# Side-chain chemistry at a minibinder interface with a RelE/ParE toxin

A surface that mixes hydrophobic and charged groups poses a chemical problem: a binder must shield the former from water while leaving the latter solvated or suitably paired. The site examined here, on a type II toxin-antitoxin system RelE/ParE family toxin from Actinomycetes, set tryptophan, tyrosine and leucine among arginines, lysines and glutamines, across several strands and their adjoining loops. Every structure and effect described below was predicted by computation, not measured.

Target sequence: MTKQRDVPRPLKRAEYALVFISSEAQKGWIDCVAAARNAMVDAWETLTRAPEQRTPRMYPLEGKLRYGTYAGQTYVRYQYKFTDSGRLWYFVEHAPKGSKTAGRVLLERCQPGHPKETE

Starting minibinder, 86 residues: QNFYYRFLQLFPLNALEKLERYLEEQRAAKGGPLTKEEFLAAAERFFREHAAELGISPEELRRREAKMRALLAEFSEEEFQRDMAQ

Here is the predicted structure of the unmutated complex.
């Protein structure tokens, strides 16, 4: 295999690694990239840099949706809107001081939405 | 037992945020938690009124509602209330 000529994109210490919490999240991410590649690159850059920043596109969910549980830990659930109906739901895990990254963005669900929104 | 988590898997994400706002309004108008029957009626009413706007075909809606009813049937009223009280 000759696939290792590309330079990996490193993360700064202040940045977050993106990880999937399930195979469904991974499959959903692939579908989202296929549906809206540029928007998903923007989402990746935003989530690695500032996953808890509040904007019209990115914010914690409310009410019954506000919290989720993963691996025995409770997290605030965030939503990122990458198109009119395309959505990412994720948790943010903070790393201890001195870690190689700021923590992890735990991707819970990724959906491209319906075709009308890709126009 | 985790009714709400499984319920969230049944519908598209863009619908779920709007549905939760609607359900919160229903809970507030009642002045308390919804029963299983009230929850089902509210969710069905929401989707009948908003499915086209949300891009949910009539066929997909019927499938999702059938799954929702089947899921609710797995929980007693007590189990449902306990899960929703979190």
């Amino acid at each position: 295999m000759t696939k290792q000529r590309d330079v990996p994109r490193p993360l700064k210490r202040a940045e977050y690694a993106l990880v999937f919490i399930s195979s469904e999240a991974q499959k959903g991410w692939i579908d989202c990239v296929a549906a809206a590649r540029n928007a998903m690159v923007d989402a990746w850059e935003t989530l690695t840099r500032a996953p808890e920043q509040r904007t019209p596109r990115m914010y914690p969910l409310e009410g019954k949706l506000r919290y989720g549980t993963y691996a025995g830990q409770t997290y605030v659930r965030y939503q990122y809107k990458f198109t009119d109906s395309g959505r990412l739901w994720y948790f943010v895990e903070h790393a201890p001081k001195g870690s190689k990254t700021a923590g992890r963005v735990l991707l819970e669900r990724c959906q491209p939405g319906h075709p009308k929104e890709t126009e | 037992q985790n009714f709400y988590y499984r319920f969230l898997q049944l519908f598209p994400l863009n619908a779920l945020e709007k549905l939760e706002r609607y359900l919160e309004e229903q809970r507030a108008a009642k002045g308390g938690p919804l029963t299983k029957e009230e929850f089902l009626a509210a969710a069905e009413r929401f989707f009948r009124e908003h499915a086209a706007e949300l891009g949910i075909s009539p066929e997909e809606l019927r499938r999702r509602e059938a799954k929702m009813r089947a899921l609710l049937a797995e929980f007693s009223e007590e189990e449902f209330q306990r899960d929703m009280a979190q």

In each round, a script made substitutions in the running best, which was replaced only when a variant outranked it. Target residues are identified as such throughout, and all others belong to the binder.

## 1. Positions 8 and 20

The first round changed leucine 8 to tyrosine and glutamate 20 to asparagine. Leu8, in helix 1, lay against target Leu65 and made a backbone hydrogen bond to target Arg109. Glu20, in helix 2, covered the target's Gly63–Leu65 loop and bonded to its Lys64 backbone.

Predicted affinity was essentially unchanged, so the starting design stayed. Tyr8 kept only the leucine contact, Asn20 bonded instead to the backbone of target Glu62, and Tyr4 and Met84 lost some packing. The new bond may have offset these losses.

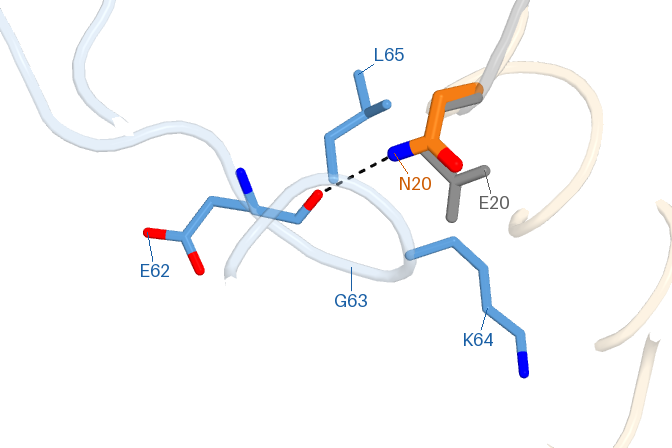
Glutamate 20 to asparagine beside target Glu62–Leu65, with the old side chain gray, the new one orange and target residues blue. Only one of the repeated predictions is pictured each time, with dashes for its possible hydrogen bonds; the text goes by what most predictions agree on, which may be fewer bonds.

## 2. Positions 5 and 12

Tyrosine 5 to asparagine was paired with proline 12 to isoleucine. Tyr5 had no persistent target contact, and Pro12, in the loop before helix 2, only grazed target Gln111. The variant ranked far worse and could not be placed reliably on the target. Such sparse contacts did not explain the loss.

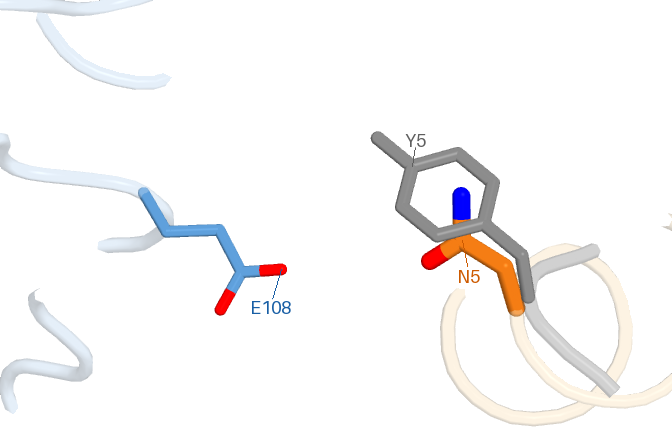
Tyrosine 5 to asparagine near target Glu108, overlaid on the earlier pose.

## 3. Positions 4, 5 and 16

This round combined tyrosine 4 to glycine, tyrosine 5 to phenylalanine and leucine 16 to lysine. Tyr4 rested on target Lys64 and Leu65, and Leu16 on target Trp89, while Tyr5 lacked a partner. A large predicted loss followed, with no dependable binding geometry. Glycine may have removed packing and loosened the helix, and lysine may have suited the tryptophan surface poorly.

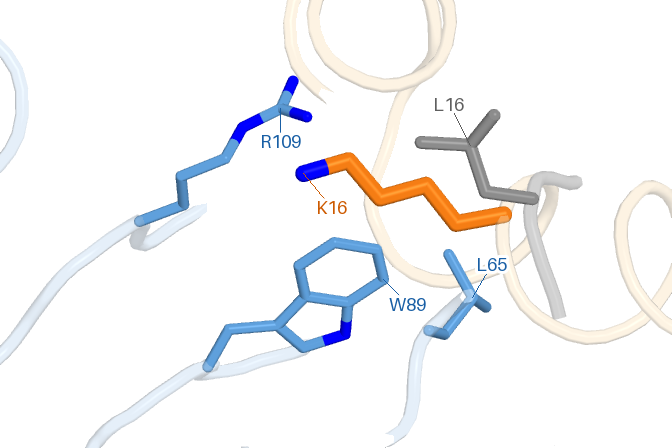
Leucine 16 to lysine near target Leu65, Trp89 and Arg109, overlaid on the earlier pose.

## 4. Positions 12, 13 and 14

The substitutions were proline 12 to lysine, leucine 13 to isoleucine and asparagine 14 to glutamate. Beside the marginal Pro12, Leu13 nestled among target Arg87, Trp89, Arg109 and Gln111, and Asn14 touched target Ser85 and Arg87. Together the changes were predicted to weaken binding greatly, leaving the pose uncertain. Altering consecutive residues may have disturbed the start of helix 2 in this sequence, but none could be blamed individually.

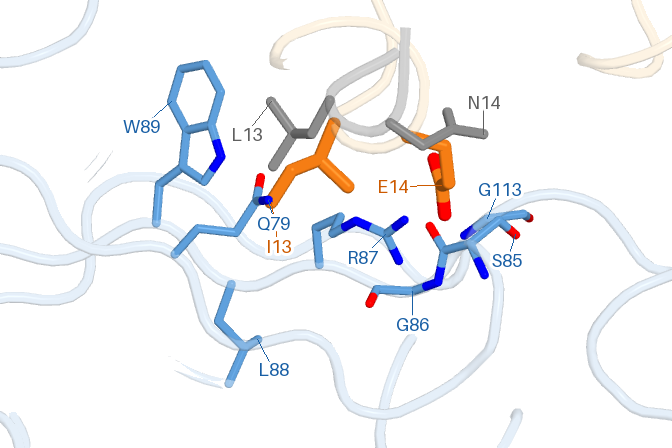
Leucine 13 to isoleucine and asparagine 14 to glutamate near target Ser85–Trp89, overlaid on the earlier pose.

## 5. Positions 8, 13 and 14

Leucine 8 to glutamine accompanied leucine 13 to alanine and asparagine 14 to alanine. Leu8 had met target Leu65, while Leu13 and Asn14 both touched target Arg87. Predicted affinity was much lower, and no reliable complex emerged. The short alanines and polar glutamine probably buried too little hydrophobic surface.

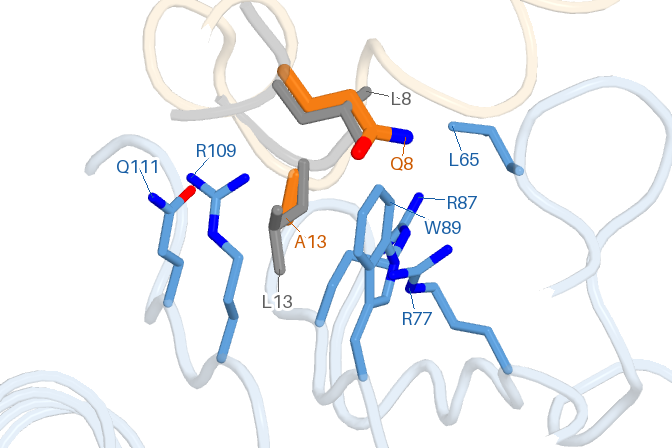
Leucine 13 to alanine and leucine 8 to glutamine near target Leu65, Trp89 and Arg109, overlaid on the earlier pose.

## 6. Positions 13, 17 and 84

Next came leucine 13 to glutamine, glutamate 17 to arginine and methionine 84 to leucine. Leu13 occupied the patch around target Trp89, Glu17 hydrogen-bonded to target Tyr59 and Gln79, and Met84 contacted target Lys64. The combination was computed to be highly unfavorable, with its placement unresolved. Plausibly, glutamine was too polar for the patch, or arginine could not replace a hydrogen-bond acceptor on an already basic surface.

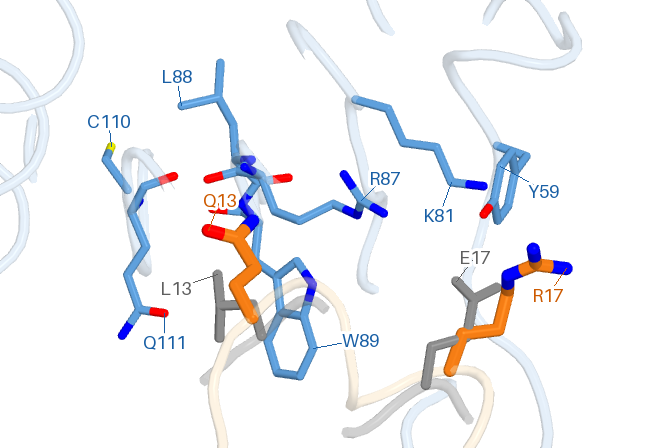
Leucine 13 to glutamine and glutamate 17 to arginine near target Tyr59, Lys81 and Trp89, overlaid on the earlier pose.

## 7. Positions 9 and 83

Glutamine 9 to aspartate and aspartate 83 to arginine altered residues that only brushed target Arg109 and Lys64, respectively. The design ranked far worse and had no trustworthy pose. Repulsion between Arg83 and target Lys64 was conceivable, although the contacts offered little explanation.

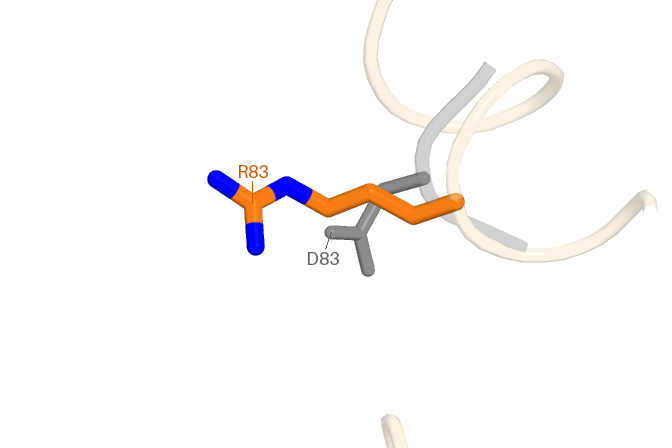
Aspartate 83 to arginine, overlaid on the earlier pose, with no target residue close enough to draw.

## 8. Position 5

Tyrosine 5 to arginine changed a helix 1 residue with no lasting target contact. The substitution was predicted to strengthen binding greatly, and the variant became the running best. Arg5 made no steady contact either, so direct interactions did not explain the gain. Longer-range attraction to target Glu108, or an effect on the binder's own helix, may have contributed.

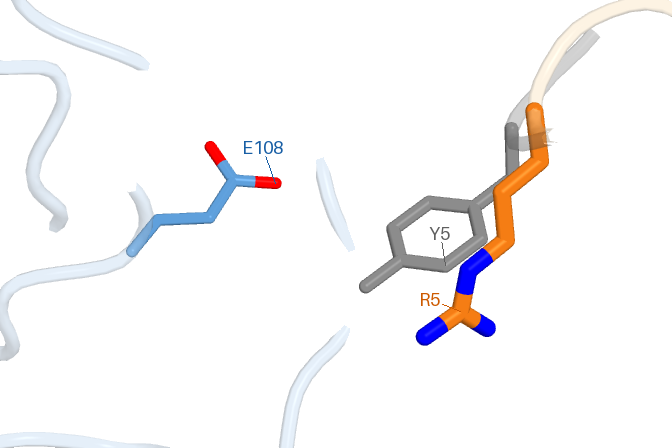
Tyrosine 5 to arginine near target Glu108.

## 9. Positions 8 and 17

With Arg5 in place, leucine 8 to serine was combined with glutamate 17 to leucine. Leu8 had packed against target Leu65, and Glu17 had bonded to target Tyr59 and Gln79. The predicted loss was large, and the binder's position became uncertain. Serine probably offered too little packing, and a leucine side chain could not accept hydrogen bonds, though these effects were not separated.

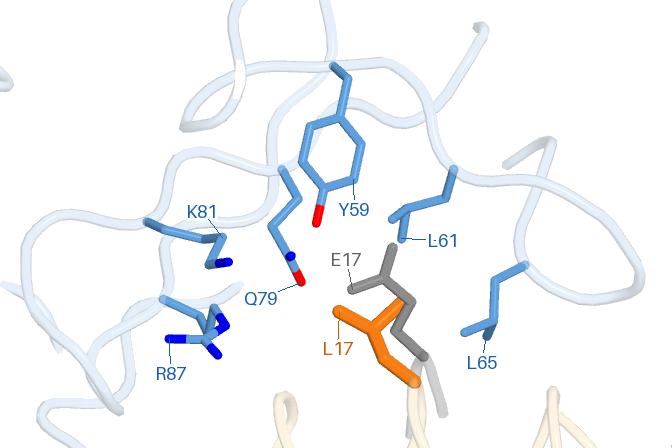
Glutamate 17 to leucine near target Tyr59, Leu61 and Gln79.

## 10. Position 11

Phenylalanine 11 to methionine replaced a loop residue in glancing contact with target Arg109. This change alone made predicted affinity much lower and left no convincing pose. So faint a contact hardly accounted for the result; the rigid ring may instead have supported the loop leading into helix 2.

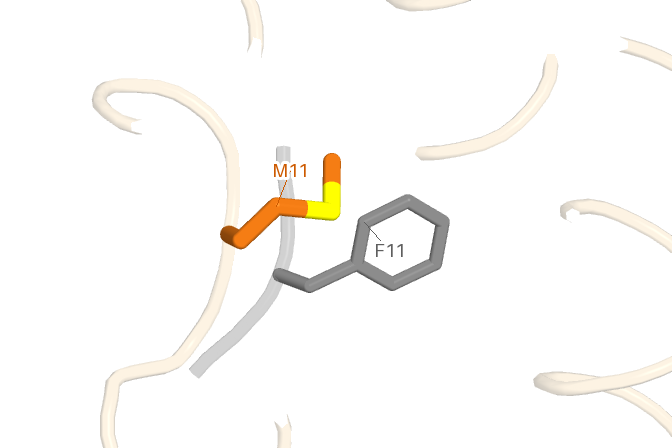
Phenylalanine 11 to methionine, with no target residue near enough to show.

## 11. Positions 14 and 20

This round joined asparagine 14 to glutamate with glutamate 20 to aspartate. Asn14 lay against target Ser85 and Arg87, and Glu20 along target Gly63–Leu65. The pair was computed to be favorable and was carried forward.

Glu14 retained the packing while adding a salt bridge to target Arg87 and a hydrogen bond to target His114. The shorter Asp20 gave up target Gly63 but kept the bond to the target's Lys64 backbone. The new charge pair was a likely contributor, although neither substitution was tested alone.

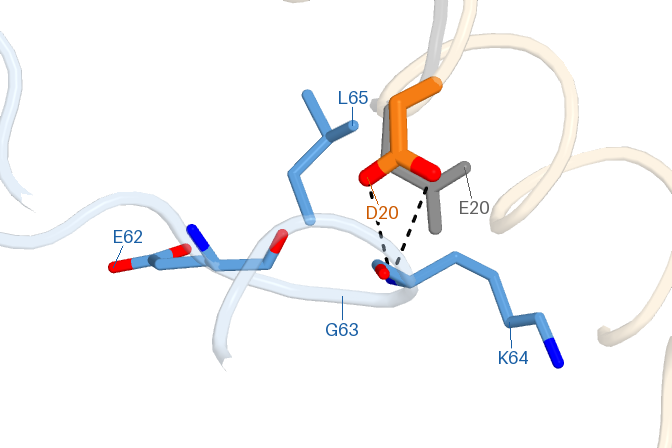
Glutamate 20 to aspartate beside target Glu62–Leu65.

## 12. Positions 13 and 20

Leucine 13 to valine and aspartate 20 to phenylalanine changed the residues facing target Trp89 and the target's Lys64 loop, respectively. The variant ranked far worse than the running best.

Val13 kept the same partners, whereas Phe20 packed without a hydrogen bond. Leu8 lost target Leu65 and Glu14 lost target His114, though Tyr4 and Phe11 gained hydrogen bonds. Looser filling by valine, or the missing bond at position 20, may have been responsible.

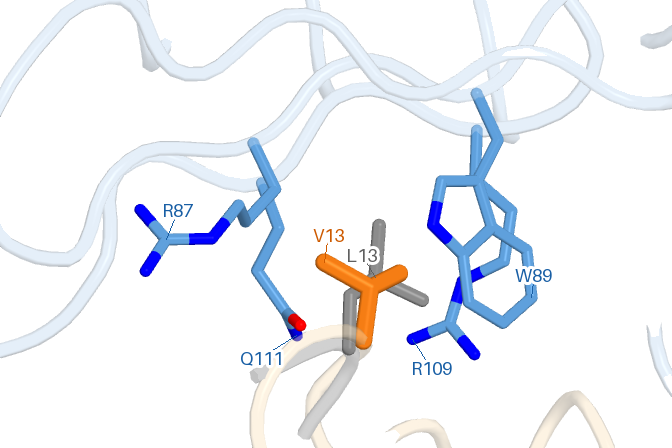
Leucine 13 to valine among target Arg87, Trp89, Arg109 and Gln111.

## 13. Positions 12, 13 and 60

Proline 12 to lysine and leucine 13 to isoleucine returned, now with glutamate 60 to lysine. Pro12 skimmed target Gln111, Leu13 sat against the target's strands, and Glu60, in helix 4, had no stable target contact. A predicted gain made this the new running best.

Lys12 packed against target Gln111, Ile13 added target Leu88 to leucine's partners, and Phe11 gained a backbone hydrogen bond to target Arg109. Lys60 remained unengaged. A closer fit around the loop may have helped. Notably, Lys12, Ile13 and Glu14 had together ranked far worse in round 4, so their effect apparently depended on one or more of Arg5, Asp20 and Lys60.

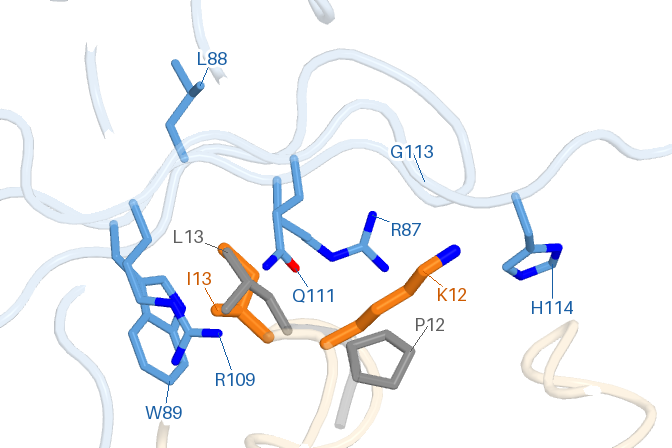
Leucine 13 to isoleucine and proline 12 to lysine near target Leu88, Trp89 and Gln111.

## 14. Positions 12 and 20

Lysine 12 to asparagine was tried with aspartate 20 to tyrosine. Lys12 had leaned on target Gln111, and Asp20 had bonded to the backbone of target Lys64. Predicted affinity was lower.

Asn12 scarcely reached its partner, and Tyr20 kept the packing but not the bond. Leu8 and Glu24 also lost contact with target Leu65 and Gly63, respectively. New hydrogen bonds from Tyr4, Glu53 and Asp83 apparently did not compensate.

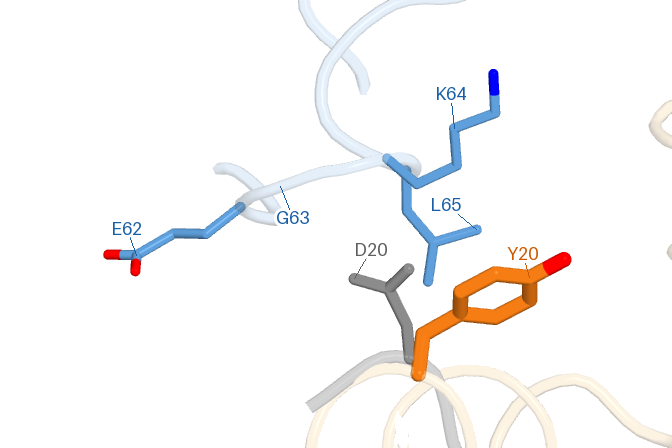
Aspartate 20 to tyrosine beside target Glu62–Leu65.

## 15. Positions 17, 20 and 55

The round comprised glutamate 17 to aspartate, aspartate 20 to glutamate and glycine 55 to leucine. Glu17 bonded to target Tyr59 and Gln79, Asp20 held target Lys64, and Gly55 lightly touched target His114. These changes were predicted to weaken binding sharply, and no pose was well defined. Since Glu20 had been accommodated earlier, the shorter reach of Asp17 or the loss of a flexible loop glycine seemed likelier causes.

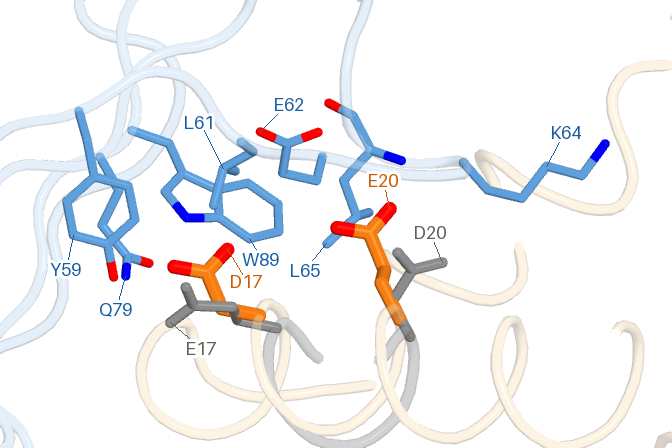
Aspartate 20 to glutamate and glutamate 17 to aspartate near target Tyr59, Lys64 and Gln79, overlaid on the earlier pose.

## 16. Positions 17 and 20

Glutamate 17 to methionine and aspartate 20 to leucine replaced the carboxylates bonded to target Tyr59, Gln79 and Lys64. The result was computed to be strongly unfavorable. Met17 lay instead against target Leu65 and Trp89, Leu20 touched only target Leu65, and Tyr4, Ile13 and Glu14 each lost some packing. Hydrophobic contact seemingly could not replace the directional bonds that had positioned helix 2.

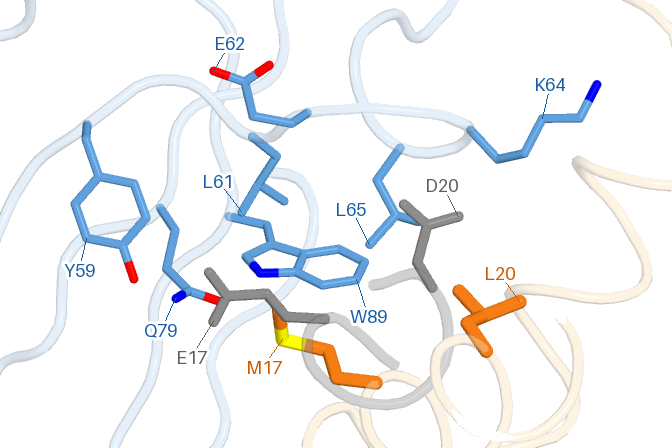
Glutamate 17 to methionine and aspartate 20 to leucine near target Tyr59, Leu65, Gln79 and Trp89.

## 17. Positions 8 and 16

Leucine 8 to tyrosine and leucine 16 to glutamine altered side chains resting on target Leu65 and Trp89, respectively. The design ranked far worse, without a credible docked arrangement. Tyr8 had been tolerated in round 1, albeit in another background, so suspicion fell mainly on placing a polar amide against the tryptophan.

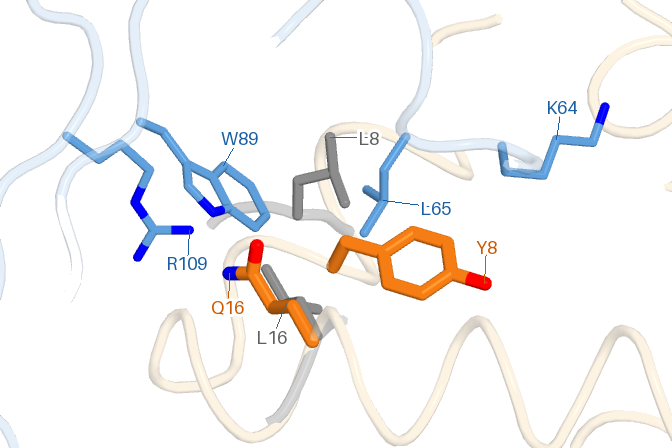
Leucine 16 to glutamine and leucine 8 to tyrosine near target Leu65, Trp89 and Arg109.

## 18. Position 13

Isoleucine 13 to threonine changed the residue seated among target Arg87, Leu88, Trp89, Arg109 and Gln111. A large predicted loss resulted. The binder shifted, bringing Thr13 against target Tyr67, breaking the Glu14 salt bridge and separating Tyr4 from target Leu65. Because threonine preserved the branching, its smaller size and polar hydroxyl were the probable causes.

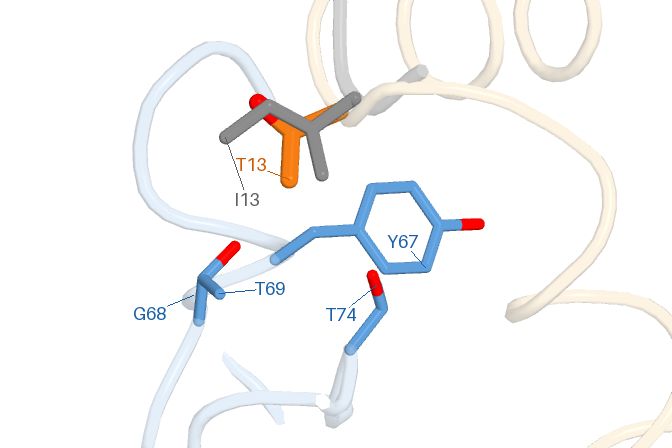
Isoleucine 13 to threonine near target Tyr67–Thr69 and Thr74, with the old binder overlaid on the new pose.

## The resulting design and the preferences of the site

The best design came from round 13 and ranked far better than the start. It carried tyrosine 5 to arginine, proline 12 to lysine, leucine 13 to isoleucine, asparagine 14 to glutamate, glutamate 20 to aspartate and glutamate 60 to lysine.

Final sequence: QNFYRRFLQLFKIEALEKLDRYLEEQRAAKGGPLTKEEFLAAAERFFREHAAELGISPEKLRRREAKMRALLAEFSEEEFQRDMAQ

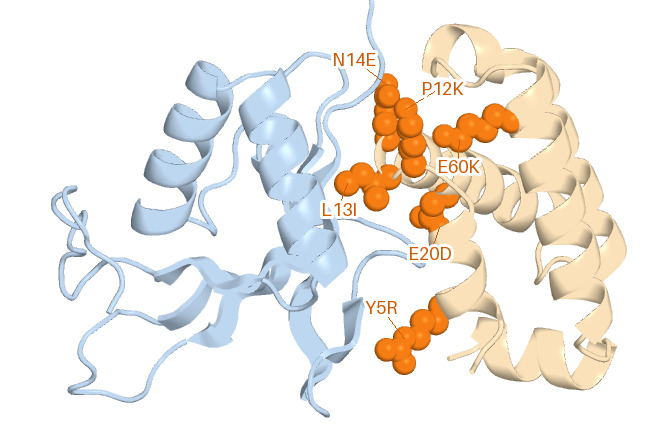
The final complex, with the target pale blue, the binder pale orange and side chains differing from the start as orange spheres.

The predictions favored an interface carried by helix 2, with a hydrophobic center and acidic flanks. At the center, isoleucine or leucine at position 13 and Leu16 covered the region around target Trp89, while Tyr4 and Leu8 of helix 1 covered target Leu65. Each flanking acid had specific partners: Glu14 paired with target Arg87 and His114, Glu17 with target Tyr59 and Gln79, and Asp20 with the backbone of target Lys64. Single substitutions also favored arginine over tyrosine at position 5 and phenylalanine over methionine at position 11, despite little direct side-chain contact.

The predictions disfavored smaller or polar residues at position 13, polar residues at 16, every tested replacement of Glu17, and aromatic or hydrophobic residues at 20. Of these, only Thr13 was tested alone. The other cautions came from combined substitutions, and the same changes could rank very differently in another sequence background.